# Mutational analysis of a nanobody designed against a bacterial MmcQ-like protein

Target, MmcQ-like protein: MADYPDVPEEFLARVRTRCAGLPEAVEERAWRGTRWRVGQRTFAHLLEVDGGKPASYAEASGLDSGSVLTFRATGPELVALSIAPHPFFKPRWAANVVGLVLDADTDWDEVGELLVESFCASAPKKLADRVDRPA

Starting nanobody (VHH): QLQLQESGPGLVKPSETLSLTCTVSGGSISNHIVIWSWIRQPPGKGLEWIGHILYDGNTNYNPSLKNRVTISVDTSKNQFSLKLSSVTAADTAVYYCARSLVWSPGRYSRGQGTLVTVSS

Co-folded model of the target and the binder:
């Protein structure tokens, strides 16, 4: 079994906590790191870049090593985040996915807001309507 | 829990500068995806947007007020401020500070408001 480096436990705990209140969200191991989905849609993926791998994440983020969170964005949010500077980055492999580099300076309230928006963009209306949108 | 608290003098003399501060707690003023705004409601009238500021210092002001308005941020105190110069009785209002995401400025949360009266 190939062991990939995991993100620091603190980052996993922080993301987990912010996803735990989202109705019917499922946390599961992805091919690398951890993902959260609602129904069949992944709305968050947390993984470690190490030694320039995975190459697509390293290239998009500018990292050789470090922790990244990807999430969904649409409409005006996607437009704004696609041109935002570090710590945001735009993966080329998916139109509606944005990335965020995580580190000691990460604003976890900001992360929580991004995760709620991603969940609501991914979830059926009935579930999305049960969530207070950030303001 | 995020909280916004307006503070400043409740009485300002005509022609002087109205100065208010919004203290943010339970969240960071430096949040990249948030707009920090000032709004007011004159007695018996609707809400009027005054202007806003982003984490990087960029501002936008209501064109009808822009010559008299300055909004600024103090990251060390987790605060943002409003200065409105050359006030008249027409500037008497309840003033609110507010927070919204950059892509959804019409959906906001606000403080409880502070009455500022412009009077001799």
């Amino acid at each position: 079994m190939a062991d990939y480096p995991d993100v620091p436990e603190e980052f996993l705990a922080r993301v987990r906590t912010r996803c735990a209140g989202l109705p019917e969200a499922v946390e599961e191991r992805a091919w690398r790191g951890t993902r959260w989905r609602v129904g069949q849609r992944t709305f968050a993926h947390l993984l470690e870049v190490d030694g320039g791998k995975p190459a697509s994440y390293a290239e998009a983020s500018g990292l050789d090593s470090g922790s990244v969170l990807t999430f969904r964005a649409t409409g005006p949010e996607l437009v704004a985040l696609s041109i935002a500077p570090h710590p945001f980055f735009k993966p080329r492999w998916a139109a509606n996915v944005v990335g965020l580099v995580l580190d000691a300076d990460t604003d976890w309230d900001e992360v929580g807001e991004l995760l709620v928006e991603s969940f609501c963009a991914s979830a059926p209306k009935k579930l999305a309507d049960r969530v207070d949108r950030p303001a | 829990q995020l909280q916004l608290q307006e503070s400043g003098p409740g009485l300002v003399k005509p022609s002087e500068t109205l100065s208010l501060t919004c203290t943010v707690s339970g969240g960071s003023i430096s949040n990249h995806i948030v707009i920090w705004s000032w709004i007011r409601q004159p007695p018996g009238k609707g809400l009027e947007w005054i202007g806003h500021i982003l984490y990087d210092g960029n501002t936008n002001y209501n064109p009808s007020l822009k010559n008299r308005v300055t909004i600024s941020v103090d990251t060390s105190k987790n605060q943002f401020s409003l200065k409105l110069s050359s006030v008249t009785a027409a500037d008497t209002a309840v003033y609110y500070c507010a927070r919204s995401l950059v892509w959804s400025p019409g959906r906001y949360s606000r403080g409880q408001g502070t009455l500022v009266t412009v009077s001799s």

The target site combined an acidic stretch (Asp107, Asp109, Glu110, Glu113, Glu117), a largely nonpolar surface (Pro76, Ala80, Leu81, Phe88, Leu114) and the C-terminal tail (Arg133 to Ala135). Both chains were numbered sequentially, without an antibody scheme.

In the starting binder's CDR1, Asn31 hydrogen-bonded to target Glu113 and His32 to target Glu110, while Ile33 lay against target Phe88, Glu110 and Leu114. In CDR3, Arg99 formed a salt bridge with target Glu113, Leu101 met target Glu117 and Pro134, and Trp103 covered target Pro76, Glu77 and Leu81.

All structures and binding effects described here were computed, and none was measured experimentally. Each design was built from and compared with the working design, the best up to that point.

## Design 1: p.Val34Thr + p.Leu101Tyr + p.Val102Phe

This design ranked lower than the start and was dropped. Binder Leu101 had rested against target Glu117 and Pro134, whereas Val34 and Val102 had made little or no contact. The larger aromatic rings may have crowded CDR3, but no reliable complex was predicted to confirm this.

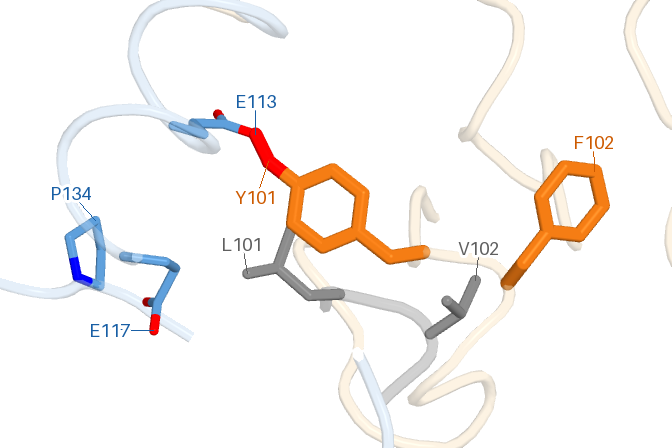
Binder p.Leu101Tyr + p.Val102Phe, with old side chains in gray, new ones in orange and target Glu113, Glu117 and Pro134 in blue. In every panel, a dashed line is a polar contact in that particular model; only those that persist from model to model count as bonds in the text.

## Design 2: p.Tyr55Val + p.Arg107Trp

Predicted affinity fell, and the start was retained. Binder Tyr55 had grazed target Pro85, and binder Arg107 the target's tail. The variant could not be placed with confidence, although losing a positive charge near an acidic site plausibly hurt.

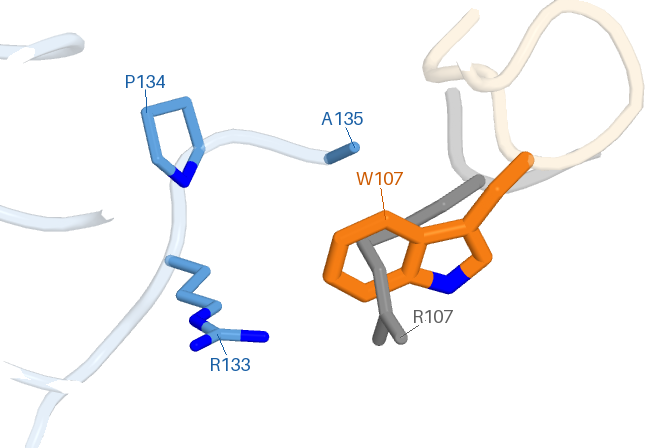
Binder p.Arg107Trp beside target Arg133, Pro134 and Ala135.

## Design 3: p.Ile33Val + p.Ser100Thr

The calculation disfavored this pair, which was discarded. Valine shortened a binder side chain that had reached target Phe88, Glu110 and Leu114, perhaps loosening the fit. However, the new binding geometry was uncertain, and binder Ser100, near target Ala135, had changed too.

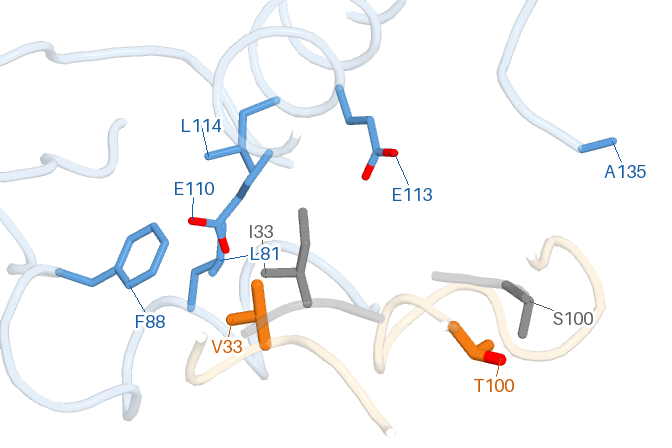
Binder p.Ile33Val + p.Ser100Thr with target Phe88, Glu110, Leu114 and Ala135.

## Design 4: p.Val34Asn + p.Trp103Met

The variant underperformed in silico and was set aside. Binder Val34 had only brushed target Glu113, but Trp103 had spanned target Pro76, Glu77 and Leu81. Flexible methionine may have been a poor substitute for that broad ring, though no dependable pose emerged.

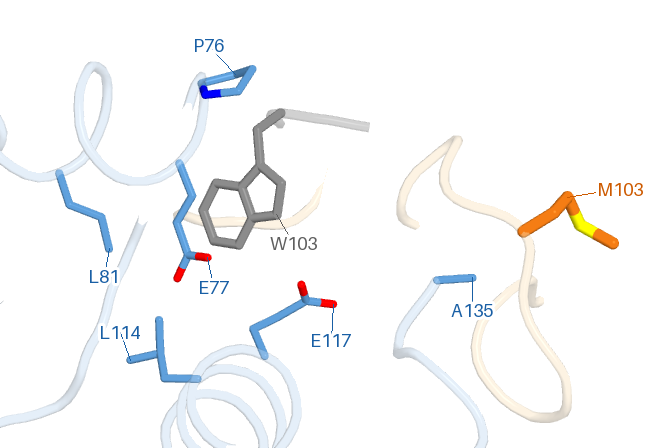
Binder p.Trp103Met, laid onto the earlier design's pose, with target Pro76, Glu77 and Leu81.

## Design 5: p.Ser28Met + p.Leu101Arg

Predicted affinity rose, and this became the working design. Binder Met28 lay against target Asp107, which serine had scarcely reached. Binder Arg101 exchanged leucine's contacts with target Glu117 and Pro134 for a salt bridge to Glu113 and contact with Ala135. A cation plausibly suited this acidic helix, although the two contributions were not separated.

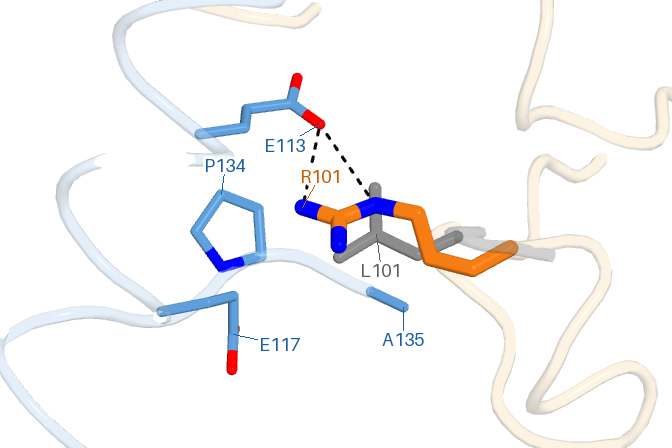
Binder p.Leu101Arg among target Glu113, Glu117, Pro134 and Ala135.

## Design 6: p.Ile35Leu + p.Arg101Phe

The ranking was essentially unchanged, so design 5 stayed. Binder Phe101 gave up the salt bridge and leaned on target Glu110 and Glu113, while binder position 35 remained outside the interface. The binder shifted, bringing its Leu2 to target Asp109, its Met28 to target Asp105 and its Arg99 into a salt bridge with target Asp107. These contacts may have compensated.

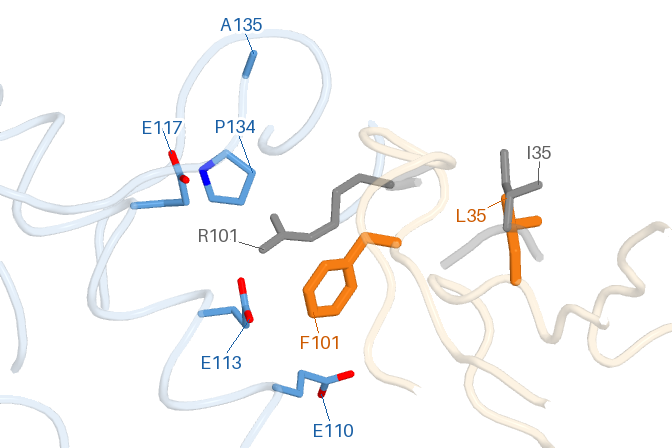
Binder p.Ile35Leu + p.Arg101Phe with target Glu110, Glu113 and Ala135.

## Design 7: p.Ile29Val + p.Asn31Ser

A large predicted gain followed, and both mutations were kept. Binder Ser31 hydrogen-bonded to target Glu110, which asparagine had simply rested against, and binder His32 gained a hydrogen bond to the backbone of target His86. The short hydroxyl side chain probably fitted the carboxylate well. Binder position 29 made no lasting contact in either form but could have influenced the loop's shape.

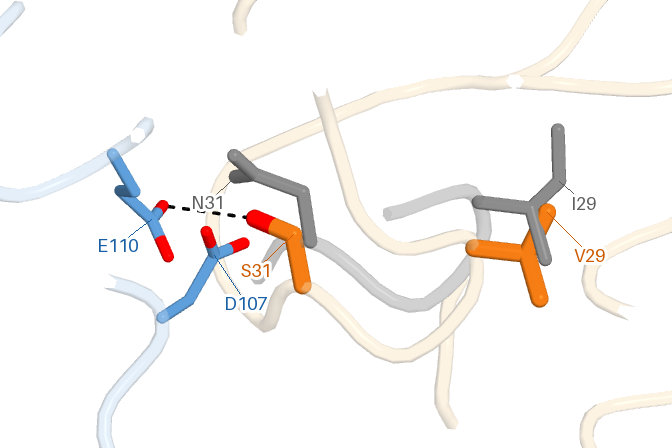
Binder p.Ile29Val + p.Asn31Ser with target Asp107 and Glu110.

## Design 8: p.His32Leu + p.Trp103His

This pair ranked far lower and was rejected. Leucine removed the polar ring of binder His32, which had hydrogen-bonded to the backbone of target His86. Histidine at binder position 103 offered less nonpolar surface for target Pro76, Ala80 and Leu81. Either change could have mattered, and the variant's placement was unresolved.

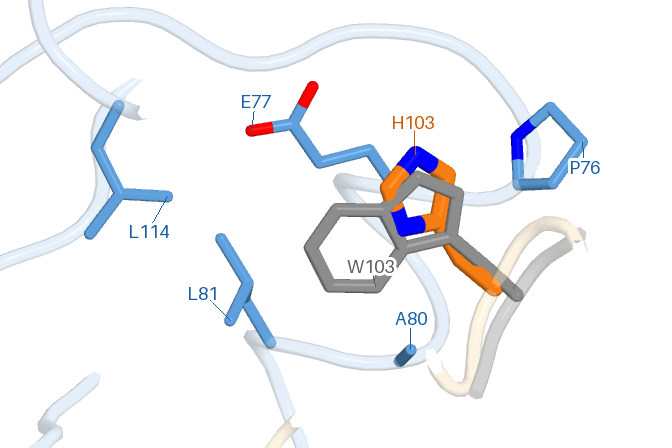
Binder p.Trp103His, laid onto the earlier design's pose, with target Pro76, Glu77, Ala80 and Leu81.

## Design 9: p.Gly26His + p.Ser104Arg

The variant outperformed the working design in silico and replaced it. Binder Ser104 had lacked a steady partner, whereas Arg104 formed a salt bridge with target Glu117 and a hydrogen bond to the backbone of target Pro134. Its length and charge appeared to suit the space between helix and tail. Binder His26, like glycine, only skimmed target Asp109, but its contribution could not be excluded.

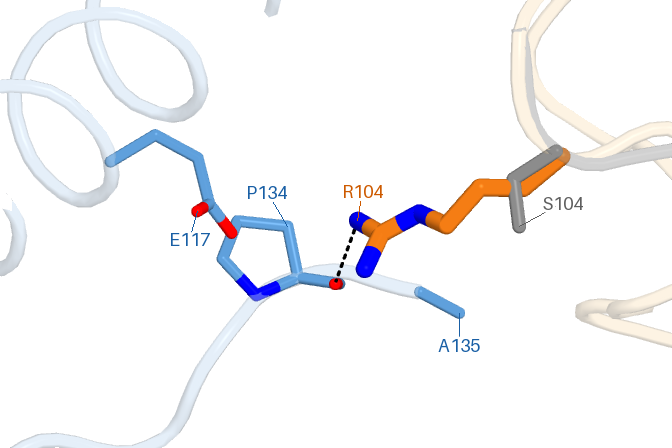
Binder p.Ser104Arg with target Glu117, Pro134 and Ala135.

## Design 10: p.Val34Ser + p.Ile35Leu + p.Asp56Ser

The calculation favored this combination, and it was carried forward. Direct contacts did not explain why: binder position 34 still only grazed target Glu110, and binder positions 35 and 56 had no steady partners. Binder Arg101, however, gained a salt bridge to target Glu110. Altered loop support or reduced negative charge may have helped indirectly.

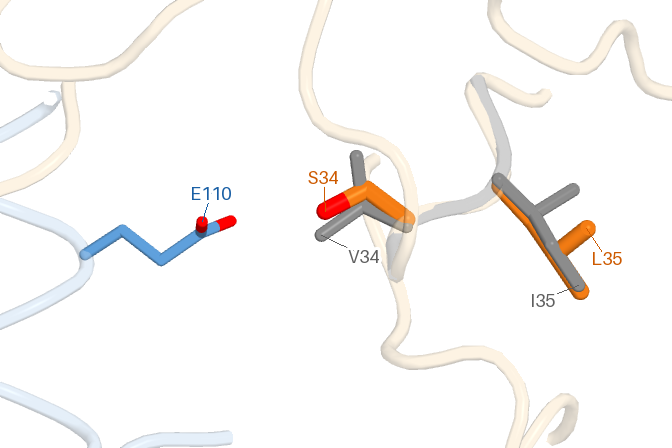
Binder p.Val34Ser + p.Ile35Leu with target Glu110.

## Design 11: p.Met28Ser + p.Ser31Asn + p.Arg104Ser

Predicted affinity fell sharply, leaving design 10 in place. Binder Ser28 hardly reached target Asp107, and Asn31 hydrogen-bonded to that residue instead of target Glu110. Binder Ser104 lost arginine's links to target Glu117 and the tail. Binder His32 also traded target Pro85 and His86 for Pro87, Phe88 and Glu110, and binder Ile33 left target Leu81. The result supported the three replaced residues as a group.

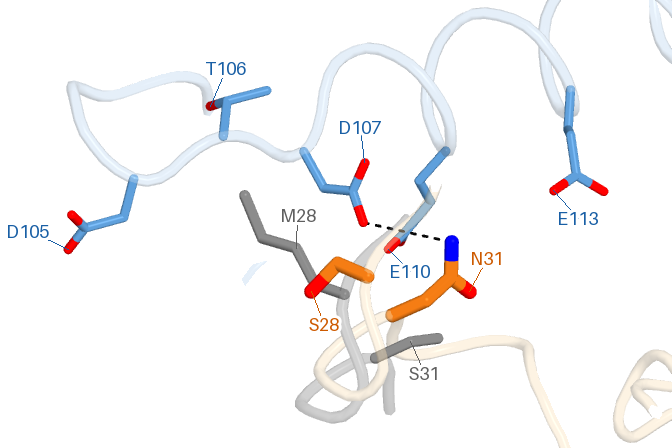
Binder p.Met28Ser + p.Ser31Asn with target Asp107, Glu110 and Glu113.

## Design 12: p.His26Gly + p.Tyr108Ile

These mutations produced a large predicted loss and were not kept. Binder position 26 stayed marginally in touch with target Asp109, Ile108 lost tyrosine's faint contact with target Ala135, and binder Ile33 no longer met target Leu81. Such modest changes did not account for the size of the effect.

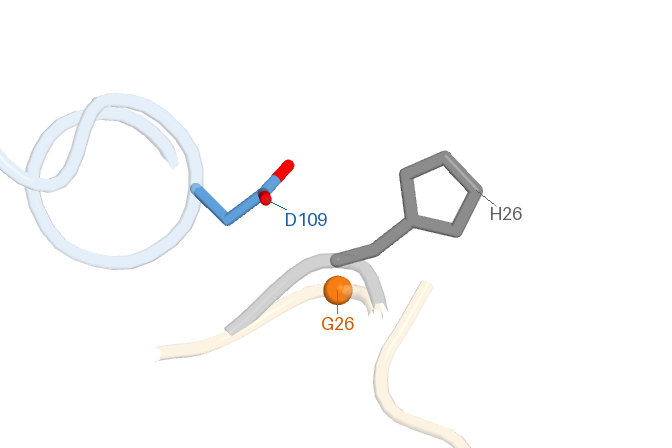
Binder p.His26Gly beside target Asp109.

## Design 13: p.His26Tyr + p.Arg104Lys

This variant ranked about level with the working design, which was retained. Binder Tyr26 remained at the fringe of target Asp109. Binder Lys104 kept the hydrogen bonds to the backbone of target Pro134 and Ala135 but lacked the Glu117 salt bridge. Holding the tail may therefore have sufficed, unless tyrosine offset a loss.

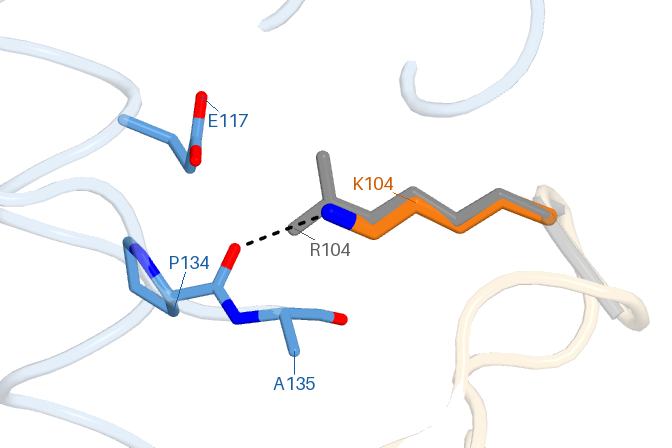
Binder p.Arg104Lys with target Glu117, Pro134 and Ala135.

## Design 14: p.Arg101Ser + p.Arg107Tyr

The calculation strongly disfavored this pair, and it was dropped. Binder Ser101 lost the salt bridges to target Glu110 and Glu113, and Tyr107 made less contact with target Ala135 than arginine had. The pose moved, breaking hydrogen bonds from binder Met28 to target Asp107 and from binder His32 to target His86. Removing both cations probably worsened the charge match.

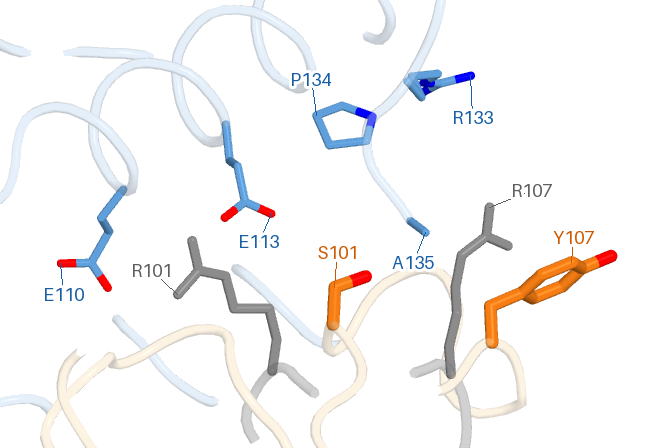
Binder p.Arg101Ser + p.Arg107Tyr with target Glu110, Glu113 and Ala135.

## Design 15: p.Gly27Ile + p.Ile33Leu + p.Tyr108Lys

The design ranked far lower and was discarded. Binder Ile27 only brushed the acidic stretch, while Leu33 kept isoleucine's partners and added target Leu114. Binder Lys108 found no steady partner, and Arg101 lost its salt bridge to target Glu110. Loop distortion was a possible cause, but no single mutation could be blamed.

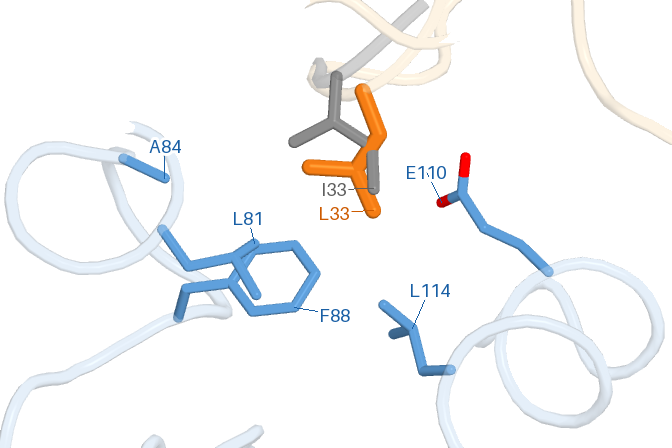
Binder p.Ile33Leu among target Leu81, Phe88, Glu110 and Leu114.

## Design 16: p.Arg104Lys + p.Arg107Trp

A predicted loss left the working design unchanged. Binder Lys104 again bonded to the target's tail without bridging to Glu117, and binder Trp107 scarcely met target Ala135. Because lysine had been tolerated in design 13, losing binder Arg107 seemed the likelier cause, consistent with designs 2 and 14.

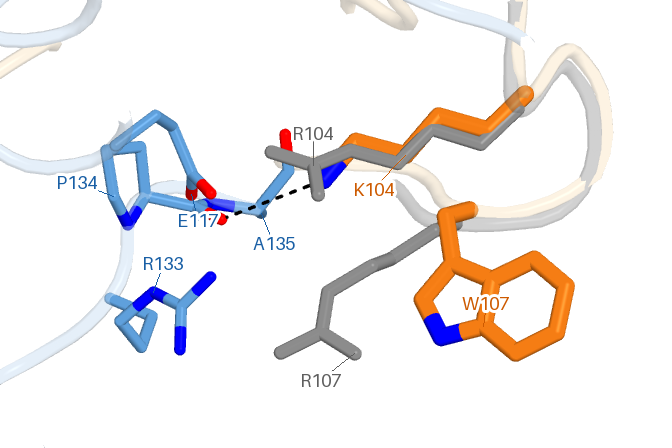
Binder p.Arg104Lys + p.Arg107Trp with target Glu117, Arg133, Pro134 and Ala135.

## Design 17: p.His26Gly + p.Arg101Phe

This variant greatly underperformed in silico and was rejected. Binder Phe101 touched target Glu110 and Glu113 without pairing their charges, and Gly26 remained peripheral. The binder shifted and gained contacts through Leu2, Arg99 and Trp103, but its Met28 left target Asp107 and its Ser31 lost the hydrogen bond to target Glu110. Phenylalanine had been tolerated in design 6, so the cost may have reflected the since-remodelled CDR1, or Gly26, which design 12 shared.

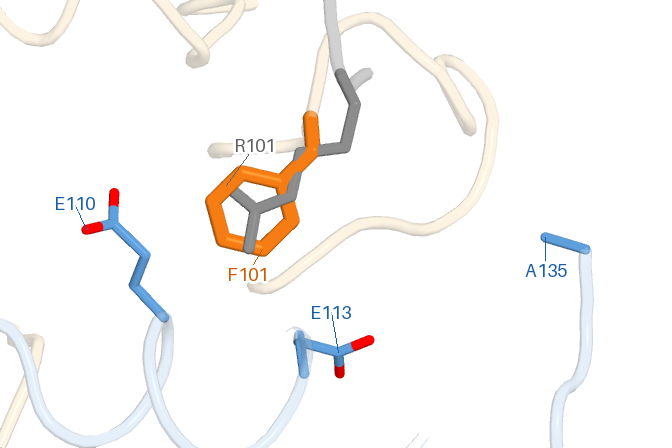
Binder p.Arg101Phe with target Glu110, Glu113 and Ala135.

## Final design and target preferences

Design 10 was the best overall, ranking far higher than the start with a confidently predicted interface. It carried p.Gly26His + p.Ser28Met + p.Ile29Val + p.Asn31Ser + p.Val34Ser + p.Ile35Leu + p.Asp56Ser + p.Leu101Arg + p.Ser104Arg.

Final nanobody: QLQLQESGPGLVKPSETLSLTCTVSHGMVSSHISLWSWIRQPPGKGLEWIGHILYSGNTNYNPSLKNRVTISVDTSKNQFSLKLSSVTAADTAVYYCARSRVWRPGRYSRGQGTLVTVSS

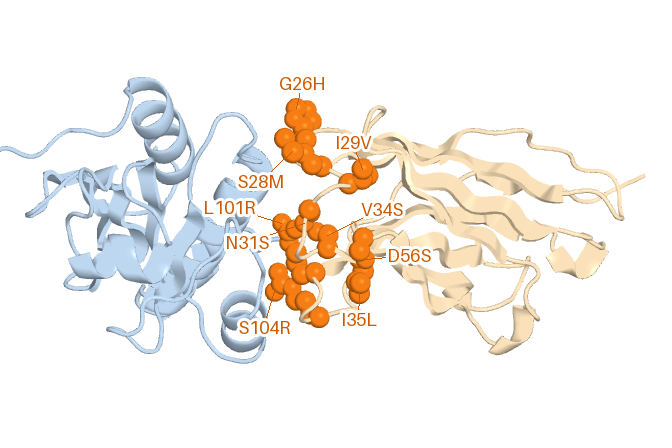
The final complex, with the target in pale blue, the binder in pale orange and side chains that differ from the start as orange spheres.

Because mutations were always combined, preferences at single positions remained inferences. The predictions favored long, positively charged side chains in the binder's CDR3: Arg99 at target Glu113, Arg101 at target Glu110 and Glu113, arginine or possibly lysine at 104 holding the target's tail, and Arg107 against target Ala135. In CDR1, they favored Met28 along target Asp107, a small hydroxyl at 31 for target Glu110, and His32 for the backbone of target His86. Binder Ile33 and the broad ring of Trp103 supplied nonpolar cover around target Leu81.

The calculations disfavored combinations that shrank binder Ile33 or Trp103, made binder position 107 aromatic, replaced Tyr108 or restored Gly26. Once CDR1 had been remodelled, they also disfavored those that removed the positive charge at binder position 101 or 104.